The target was a restriction endonuclease from Halobacteria, or possibly one domain of it. Its site was a mostly helical surface where nonpolar side chains lay among charged ones.

Target sequence: MGEFAEAVQDRFRETLAERRPFFDWQTEYRVGPTPVDVAGVDNGVTAESGTSGTLALIELEWRRADPADNSAKLFRHLADGALDEHDRIVVCQVFTGYYDLARGGVSSKRENAEFVGRVAADAFDRVSYSPVDFDLDPPKRGGEWPDDWKRRADECARRIDAALDE

Starting minibinder sequence: SDEDDEKFASEMKEDFSEFMEYQLKKAKKNGKNLEKVEKKLEKIAEILLELIEAILKRRRKKRKKKQ

Backbone model:
């Protein structure tokens, strides 16, 4: 993971922690052997049943050729029971401007990922799926960071925060 | 129940069929390489079938625990 990607993950974690202080936010959260870019855990439910509250899972898709594979791995882990201790799971798949089309709309790579995420989440009573826009063109490898990246990351974090309420 | 599982699998496959028709129609309208689009949709179909199998296995396992 490159230096800019780490900075954005840290910025998401920090901003979400300010907005949702009762969640424990971290980067590189493990679901089995698979790291998720940012996760937040709300353990507001008593330990009486051994369950916990909401788990937010945030995957950032910079320019992956097949983001549908990425979300599919997560849902297979859910089907195997990896996160059964959580009462509610909110999955946010965050797409950079790489997936935007010049003529409007989004690339089929993103449409495919959204289809898989939507139908997979519907198969579980306690899981929701939200595609989220990160209005930022990813810098080229070794390129300069966009001047307003912090503002754009904060705008994206607000959209993620709104998805938690749905 | 086994009937609920069959309905679930059928509904997901129908959702995919509608999605595939939409993607092919859009690709044709936009002058995209249809063979390339079809190959991507085949990958999505494989992902979906594996996911259906995993979810059905989970549902059967949960029904046994409730017995």
């Amino acid at each position: 993971m490159g230096e800019f990607a780490e900075a954005v993950q840290d910025r998401f974690r920090e901003t979400l922690a300010e907005r949702r202080p009762f969640f424990d936010w971290q980067t590189e959260y493990r679901v089995g052997p698979t790291p998720v870019d940012v996760a937040g855990v709300d353990n507001g439910v008593t330990a009486e049943s051994g369950t916990s509250g909401t788990l937010a899972l945030i995957e950032l898709e910079w320019r992956r050729a097949d983001p549908a594979d990425n979300s599919a791995k997560l849902f297979r882990h859910l089907a195997d029971g990896a996160l059964d201790e959580h009462d509610r799971i909110v999955v946010c798949q965050v797409f950079t401007g790489y997936y935007d089309l010049a003529r409007g709309g989004v690339s089929s790579k993103r449409e495919n990922a959204e289809f898989v995420g939507r139908v997979a989440a519907d198969a579980f009573d306690r899981v929701s799926y939200s595609p989220v826009d990160f209005d930022l063109d990813p810098p080229k490898r070794g390129g300069e960071w966009p001047d307003d990246w912090k503002r754009r990351a904060d705008e994206c974090a607000r959209r993620i925060d709104a998805a938690l309420d749905e | 129940s086994d009937e609920d599982d069959e309905k679930f699998a059928s509904e997901m496959k129908e959702d995919f069929s509608e999605f595939m028709e939409y993607q092919l129609k859009k690709a044709k309208k936009n002058g995209k390489n249809l063979e390339k689009v079809e190959k991507k949709l085949e990958k999505i179909a494989e992902i979906l079938l594996e996911l259906i199998e995993a979810i059905l296995k989970r549902r059967r396992k949960k029904r046994k625990k409730k017995q």

All structures and outcomes here were computed, not measured at the bench.

In the starting binder's first helix, Phe8 and Met12 rested on the target's Ala123 and Val119. Binder residues Asp15, Phe16 and Phe19 gathered around target Phe115, while Gln23 and Lys26 made polar contacts with target Glu111. The second helix laid Ile44, Ile47, Leu51 and Ile55 across the site, with salt bridges from its Glu50 to target Arg76 and its Arg58 to target Asp84. This design was the first running best.

When the binder underwent R58Q, its complex with the target was predicted to form far less readily. Arg58, on the second helix, had hydrogen-bonded to the backbone of target Leu78, leaned on Ala79 and paired with Asp84, despite the positive Arg126 nearby. The shorter, neutral glutamine only grazed this patch, and binder Ile44 and Leu51 also lost some packing. In this background, the arginine probably helped seat the helix.

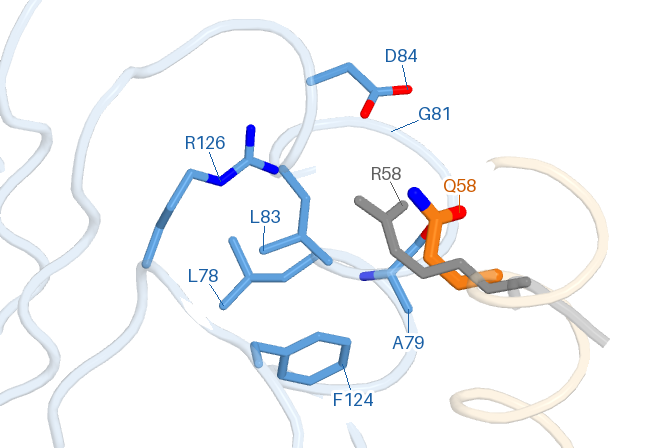
R58Q, with the old side chain gray and the new one orange, near target residues in blue including Leu78, Ala79 and Asp84. In every panel, a dashed line is a polar contact in that particular model; the discussion ignores those that don't recur across predictions.

The mutant combining K26R, E50F, L51E and R58H bound far worse in the prediction. Binder Arg26 kept the salt bridge to target Glu111 and reached the backbone of Val106, but Phe50 and His58 gave up the bridges to target Arg76 and Asp84. Binder Glu51 put a charge where leucine had nestled against target Phe75 and Ala120. New contacts elsewhere apparently could not compensate, though no single edit could be blamed.

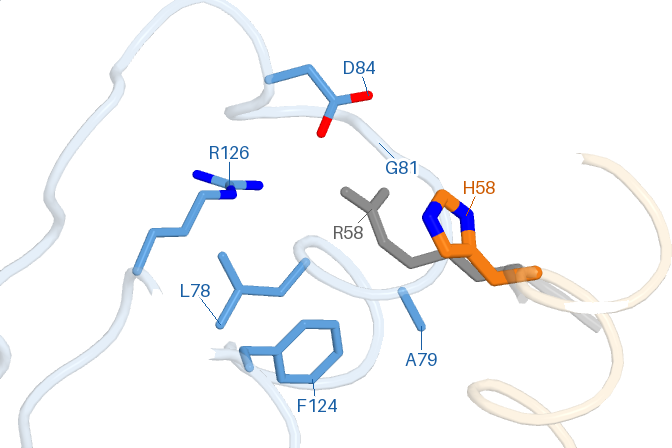
R58H beside target Leu78, Ala79, Asp84 and Arg126.

After L48F, E50N, A54Q and R58A, the binder was expected to hold the target far more loosely than the running best did. It could not be placed reliably, so its new contacts were unknown. Removing the second helix's charged partners for target Arg76 and Asp84 was a plausible cost, inseparable from the added bulk at binder positions 48 and 54.

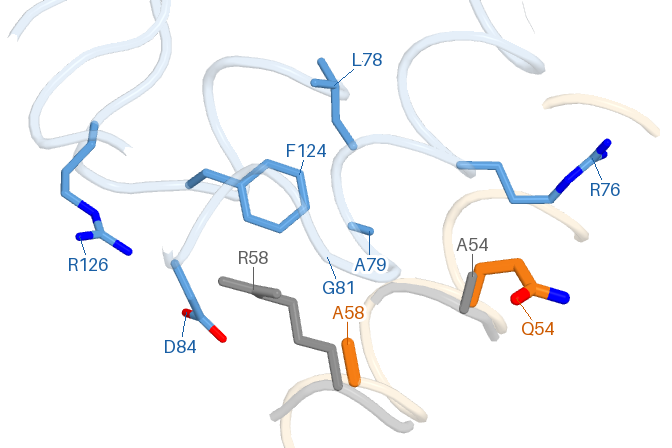
R58A and A54Q with target Arg76, Ala79 and Asp84.

Compared with the running best, the binder carrying D15K, Q23E, I44L and R58Q showed a gain in predicted affinity. Binder Lys15 still lay against target Phe115 and added a salt bridge to Asp122, which aspartate could not offer. Binder Leu44 kept its packing on target Asn112 alone, Gln58 settled onto target Ala79 and Leu83, and Ala54 replaced Leu51 against target Arg76. Binder Glu23 traded a hydrogen bond with target Glu111 for an awkward meeting of negative charges.

The new salt bridge was an attractive explanation, but no mutant isolated it. R58Q, so costly alone, was tolerated in this company, a reminder that an edit's effect depends on its background. All four edits were carried forward as the running best.

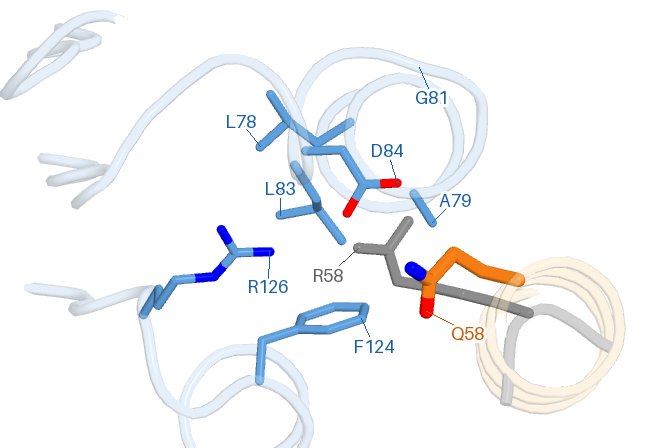
R58Q among target Ala79, Leu83, Asp84 and Phe124.

With K15F, A54Q, R59Y and K62H, the complex was predicted to form far less readily, and no dependable arrangement emerged. Phenylalanine at binder position 15 could not keep the salt bridge to target Asp122, and glutamine at 54 may have crowded target Arg76. The edits at 59 and 62 removed positive charges that had been only lightly engaged.

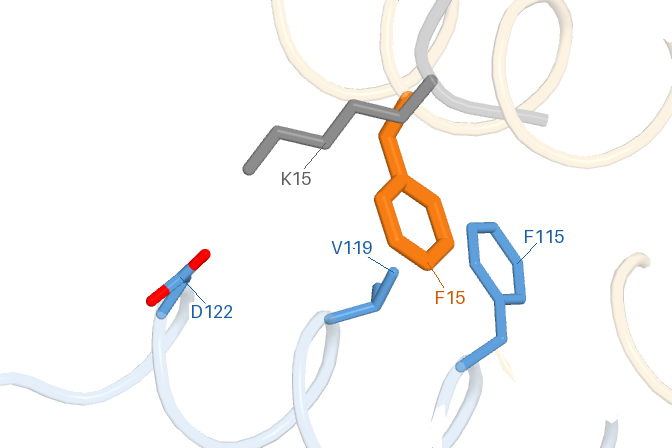
K15F, laid onto the earlier design's pose, with target Phe115, Val119 and Asp122.

For the mutant with Y22N, L51M, Q58F and R59V, the computed verdict was much worse binding. In the running best, Gln58 had rested on target Ala79 and Leu83, while the other three residues made glancing contacts. A rigid ring may have fitted poorly in the glutamine's place, but without a trustworthy structure the cause stayed open.

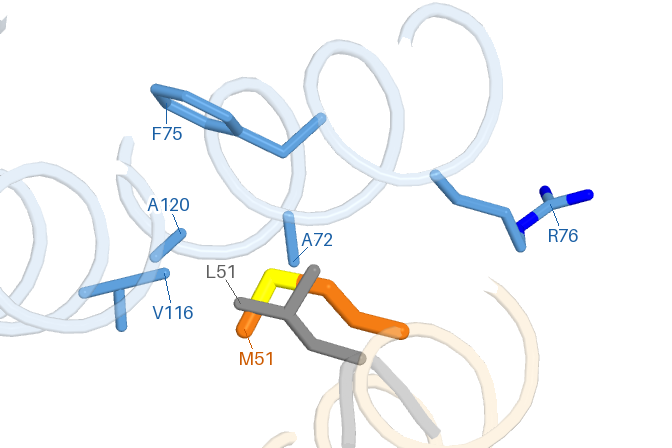
L51M facing target Ala72, Phe75, Arg76, Val116 and Ala120.

After F19M, L51I, A54V and Q58Y, the binder's modelled grip was far looser than that of the running best, and its position was uncertain. The edits removed the binder ring that had covered target Glu111, Asn112 and Phe115. They also put isoleucine and valine into the second helix. Both branch close to the backbone and suit helices less well than leucine and alanine, which may have contributed.

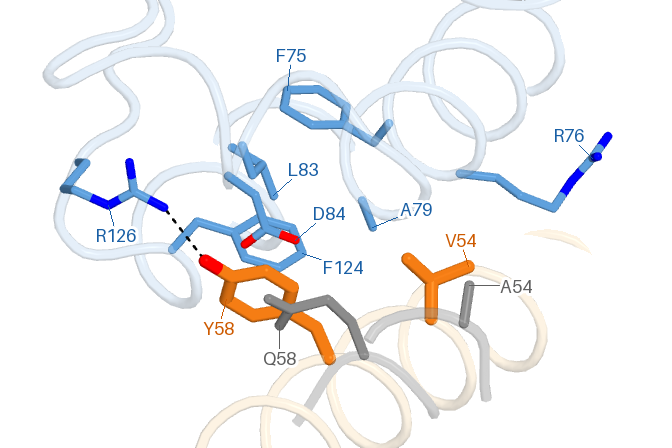
Q58Y and A54V near target Arg76, Ala79, Leu83 and Phe124.

Against the running best, the binder carrying only L44M showed a large loss of predicted affinity. Leu44, on the second helix, had sat against target Asn112, and the mutant found no convincing placement. Methionine is also nonpolar, but longer, unbranched and more flexible, so shape seemed to matter here as well as hydrophobicity.

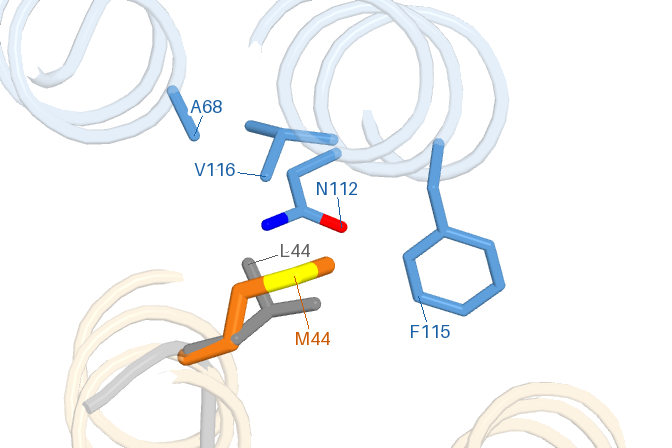
L44M with target Ala68, Asn112, Phe115 and Val116.

When the binder underwent K62Y, the complex was expected to form less readily. Both lysine and tyrosine, late in the second helix, merely brushed target Asp84, so the contacts did not explain the decline. A loss of longer-range attraction to that aspartate was one possibility.

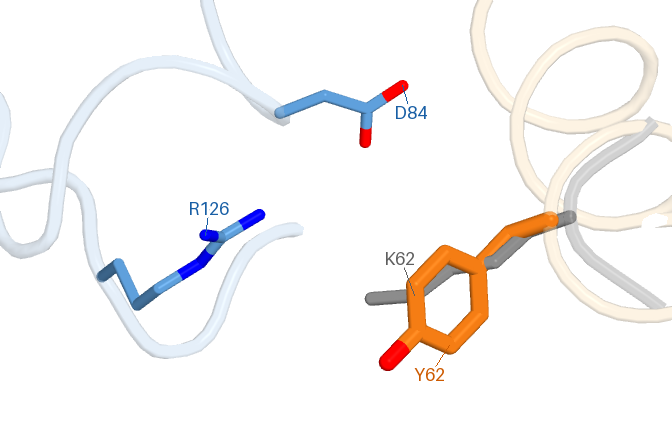
K62Y near target Asp84 and Arg126.

The L51S mutant was predicted to bind far worse, with no reliable docking. Binder Leu51 had been in light contact with target Ala72, Phe75, Arg76, Val116 and Ala120. A small, polar serine probably left this largely nonpolar patch poorly covered, suggesting that a residue can matter even when each of its contacts looks slight.

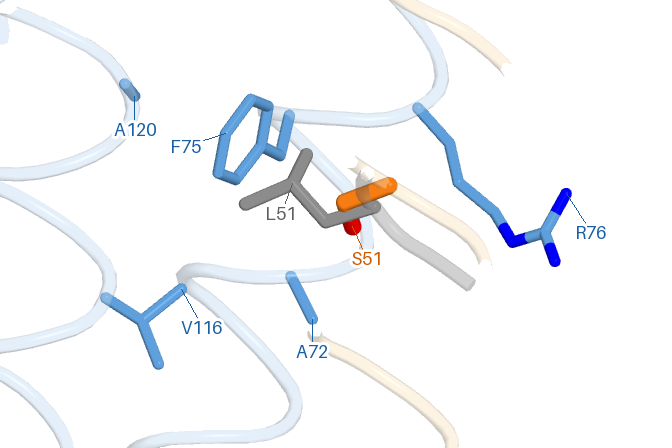
L51S amid target Ala72, Phe75, Arg76, Val116 and Ala120.

After M12V, E23F, A54V and K62N, the binder was computed to hold on far more loosely than the running best did. Its new contacts could not be established. Valine may have fallen short of target Val119, which binder Met12 had reached, or been too bulky where Ala54 met target Arg76. Removing the negative charge beside target Glu111 did not rescue the combination.

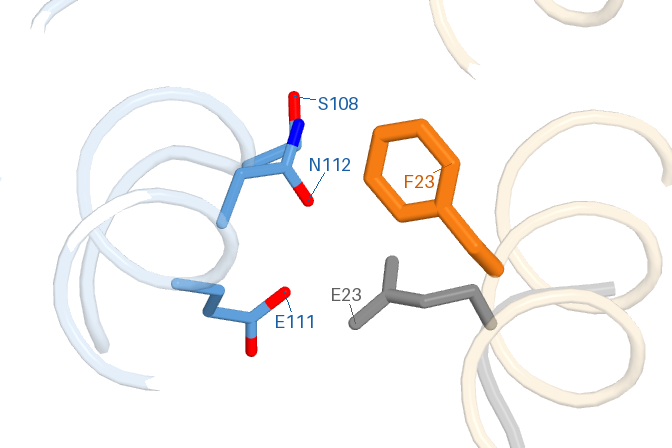
E23F beside target Ser108, Glu111 and Asn112.

In comparison to the running best, the binder carrying F19H showed a gain in modelled affinity. On the first helix, histidine preserved the ring's packing against target Glu111 and Phe115 and turned the contact with Asn112 into a hydrogen bond. Binder Tyr22 and Glu23 also closed onto target Glu111, the tyrosine with a hydrogen bond. A ring with polar nitrogens seemed well matched to this border between aromatic and polar surface. F19H was carried forward into the running best.

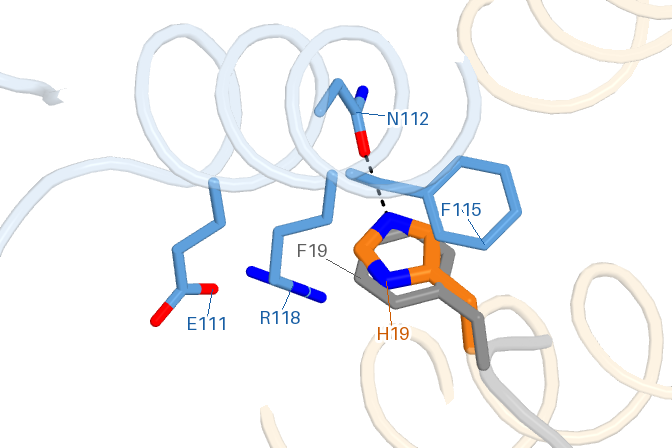
F19H with target Glu111, Asn112, Phe115 and Arg118.

With E38K, the complex was predicted to form about as readily as before. Neither side chain at this second-helix position made lasting contact with the target, which probably explained why even a charge reversal mattered so little. The edit was not kept.

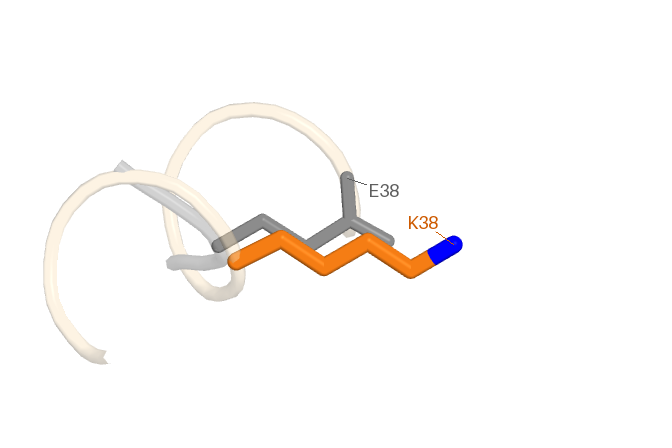
E38K, with no target residue near enough to be drawn.

As for the K40S mutant, its computed binding was about the same, and it too was set aside. Binder Lys40 had skimmed target Lys109, and the serine skimmed Asn112 instead. This second-helix position appeared to contribute little with either residue.

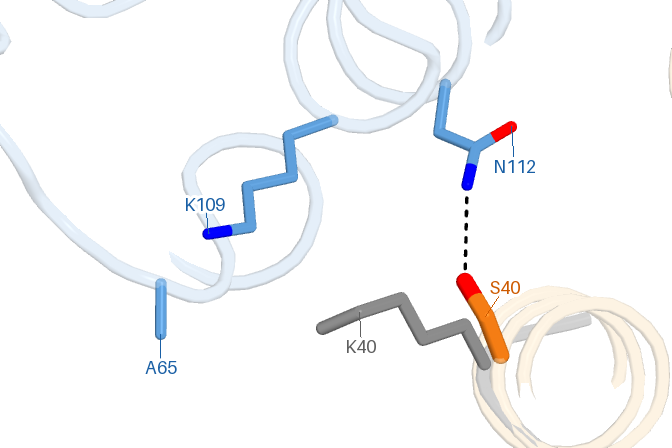
K40S near target Ala65, Lys109 and Asn112.

After Y22F, the binder was expected to hold on about as tightly as the running best did, and the tyrosine stayed. Removing the hydroxyl from this first-helix ring erased its hydrogen bond to target Glu111 and most of its packing there. An exposed hydrogen bond competes with water, so this one may have been worth little, making it an unlikely main source of the gain from F19H.

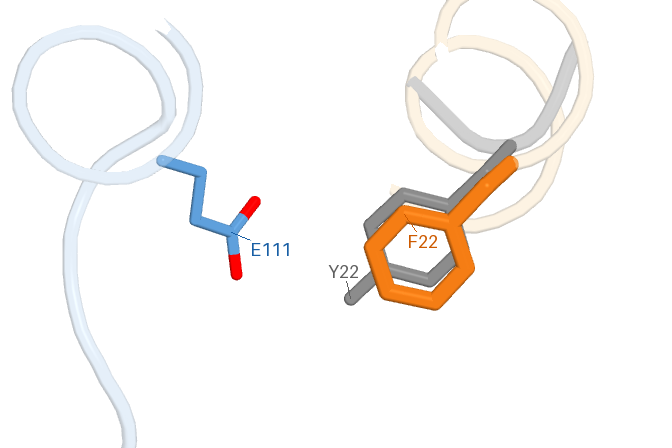
Y22F next to target Glu111.

Relative to the running best, the binder carrying K43R showed essentially no change in predicted affinity. Lys43, on the second helix, already paired with target Asp66. Arginine's broader charged group reached Asp69 too, and binder Ile47 gained packing on target Ala68. The extra contacts brought no evident benefit, perhaps because lysine already served this acidic patch, and the edit was dropped.

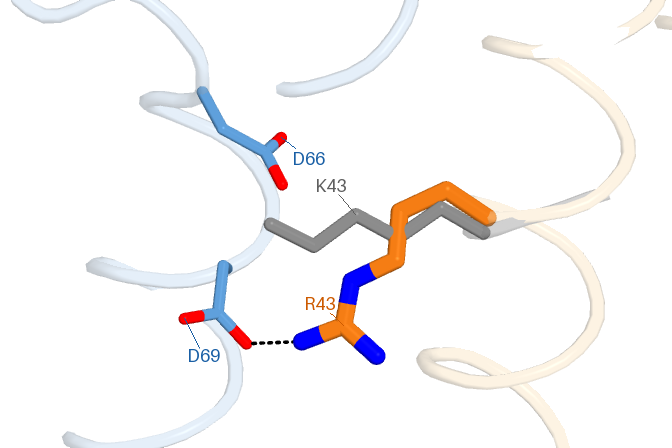
K43R with target Asp66 and Asp69.

When the binder underwent E23Q, restoring its original residue, the modelled complex formed about as readily. Glutamine replaced the like-charge encounter with target Glu111 by a hydrogen bond. However, binder His19 and Lys26 lost packing on that glutamate, and binder Arg59 lost a hydrogen bond to the backbone of target Ala123. The changes may have cancelled, and Glu23 remained.

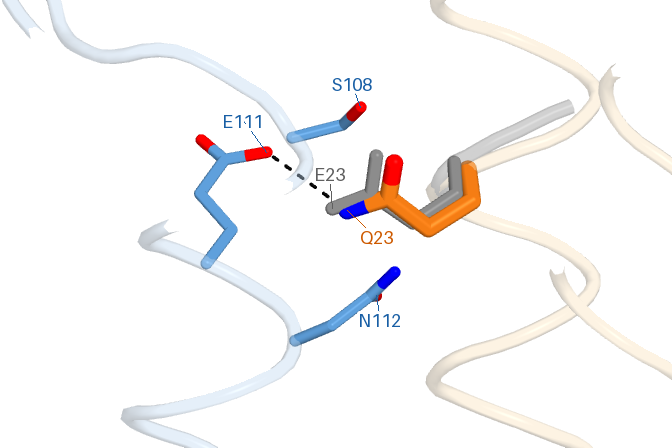
E23Q beside target Ser108, Glu111 and Asn112.

The L44Q mutant bound far worse in the prediction and had no well-defined position on the target. Although binder Leu44 lay against the polar target Asn112, the nonpolar Ala68, Phe115 and Val116 were close by. Glutamine, like methionine, lacks leucine's compact, branched hydrocarbon end, which this spot seemed to prefer.

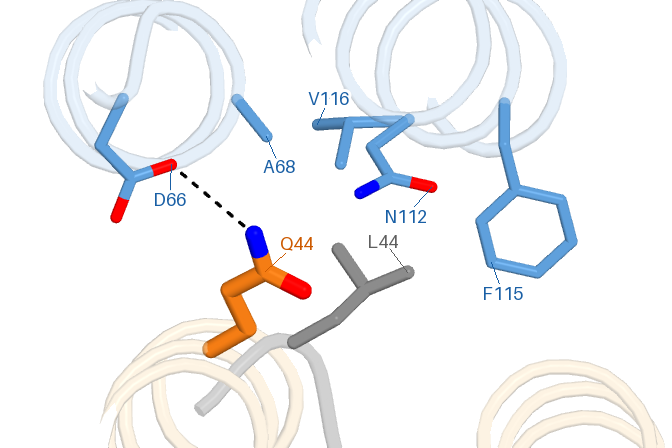
L44Q among target Ala68, Asn112, Phe115 and Val116.

The best design overall was the F19H mutant, which differed from the start by D15K, F19H, Q23E, I44L and R58Q. It was predicted to bind far better than the starting binder, and its interface was modelled with confidence.

Final sequence: SDEDDEKFASEMKEKFSEHMEYELKKAKKNGKNLEKVEKKLEKLAEILLELIEAILKQRRKKRKKKQ

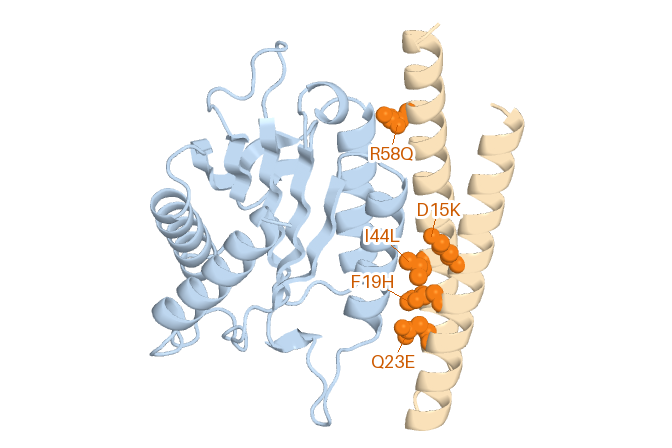
The whole final complex, with the target pale blue, the binder pale orange and the side chains changed from the start as orange spheres.

The predictions favored a binder whose first helix surrounded target Phe115 while complementing its polar neighbors. That meant a lysine at position 15 within reach of target Asp122 and, most clearly, a histidine at 19 able to pack and to hydrogen-bond to target Asn112. Binder Lys26 paired with target Glu111, and Phe8, Met12 and Phe16 supplied nonpolar contacts, although none of these was tested alone.

On the second helix, the predictions favored leucines at 44 and 51, with Ile55 resting on target Ala123 and Phe124. Either lysine or arginine at 43 served target Asp66. The best design also kept Glu50 and a small Ala54 against target Arg76, though these were changed only in combinations. Position 58 depended on context, with glutamine faring well only alongside other edits. Binder positions 22, 23, 38 and 40 tolerated the single edits tried. The changes to avoid, as computed, were methionine or glutamine at 44, a small polar residue at 51, tyrosine in place of Lys62 and, more tentatively, a charge at 51 or extra bulk at 54.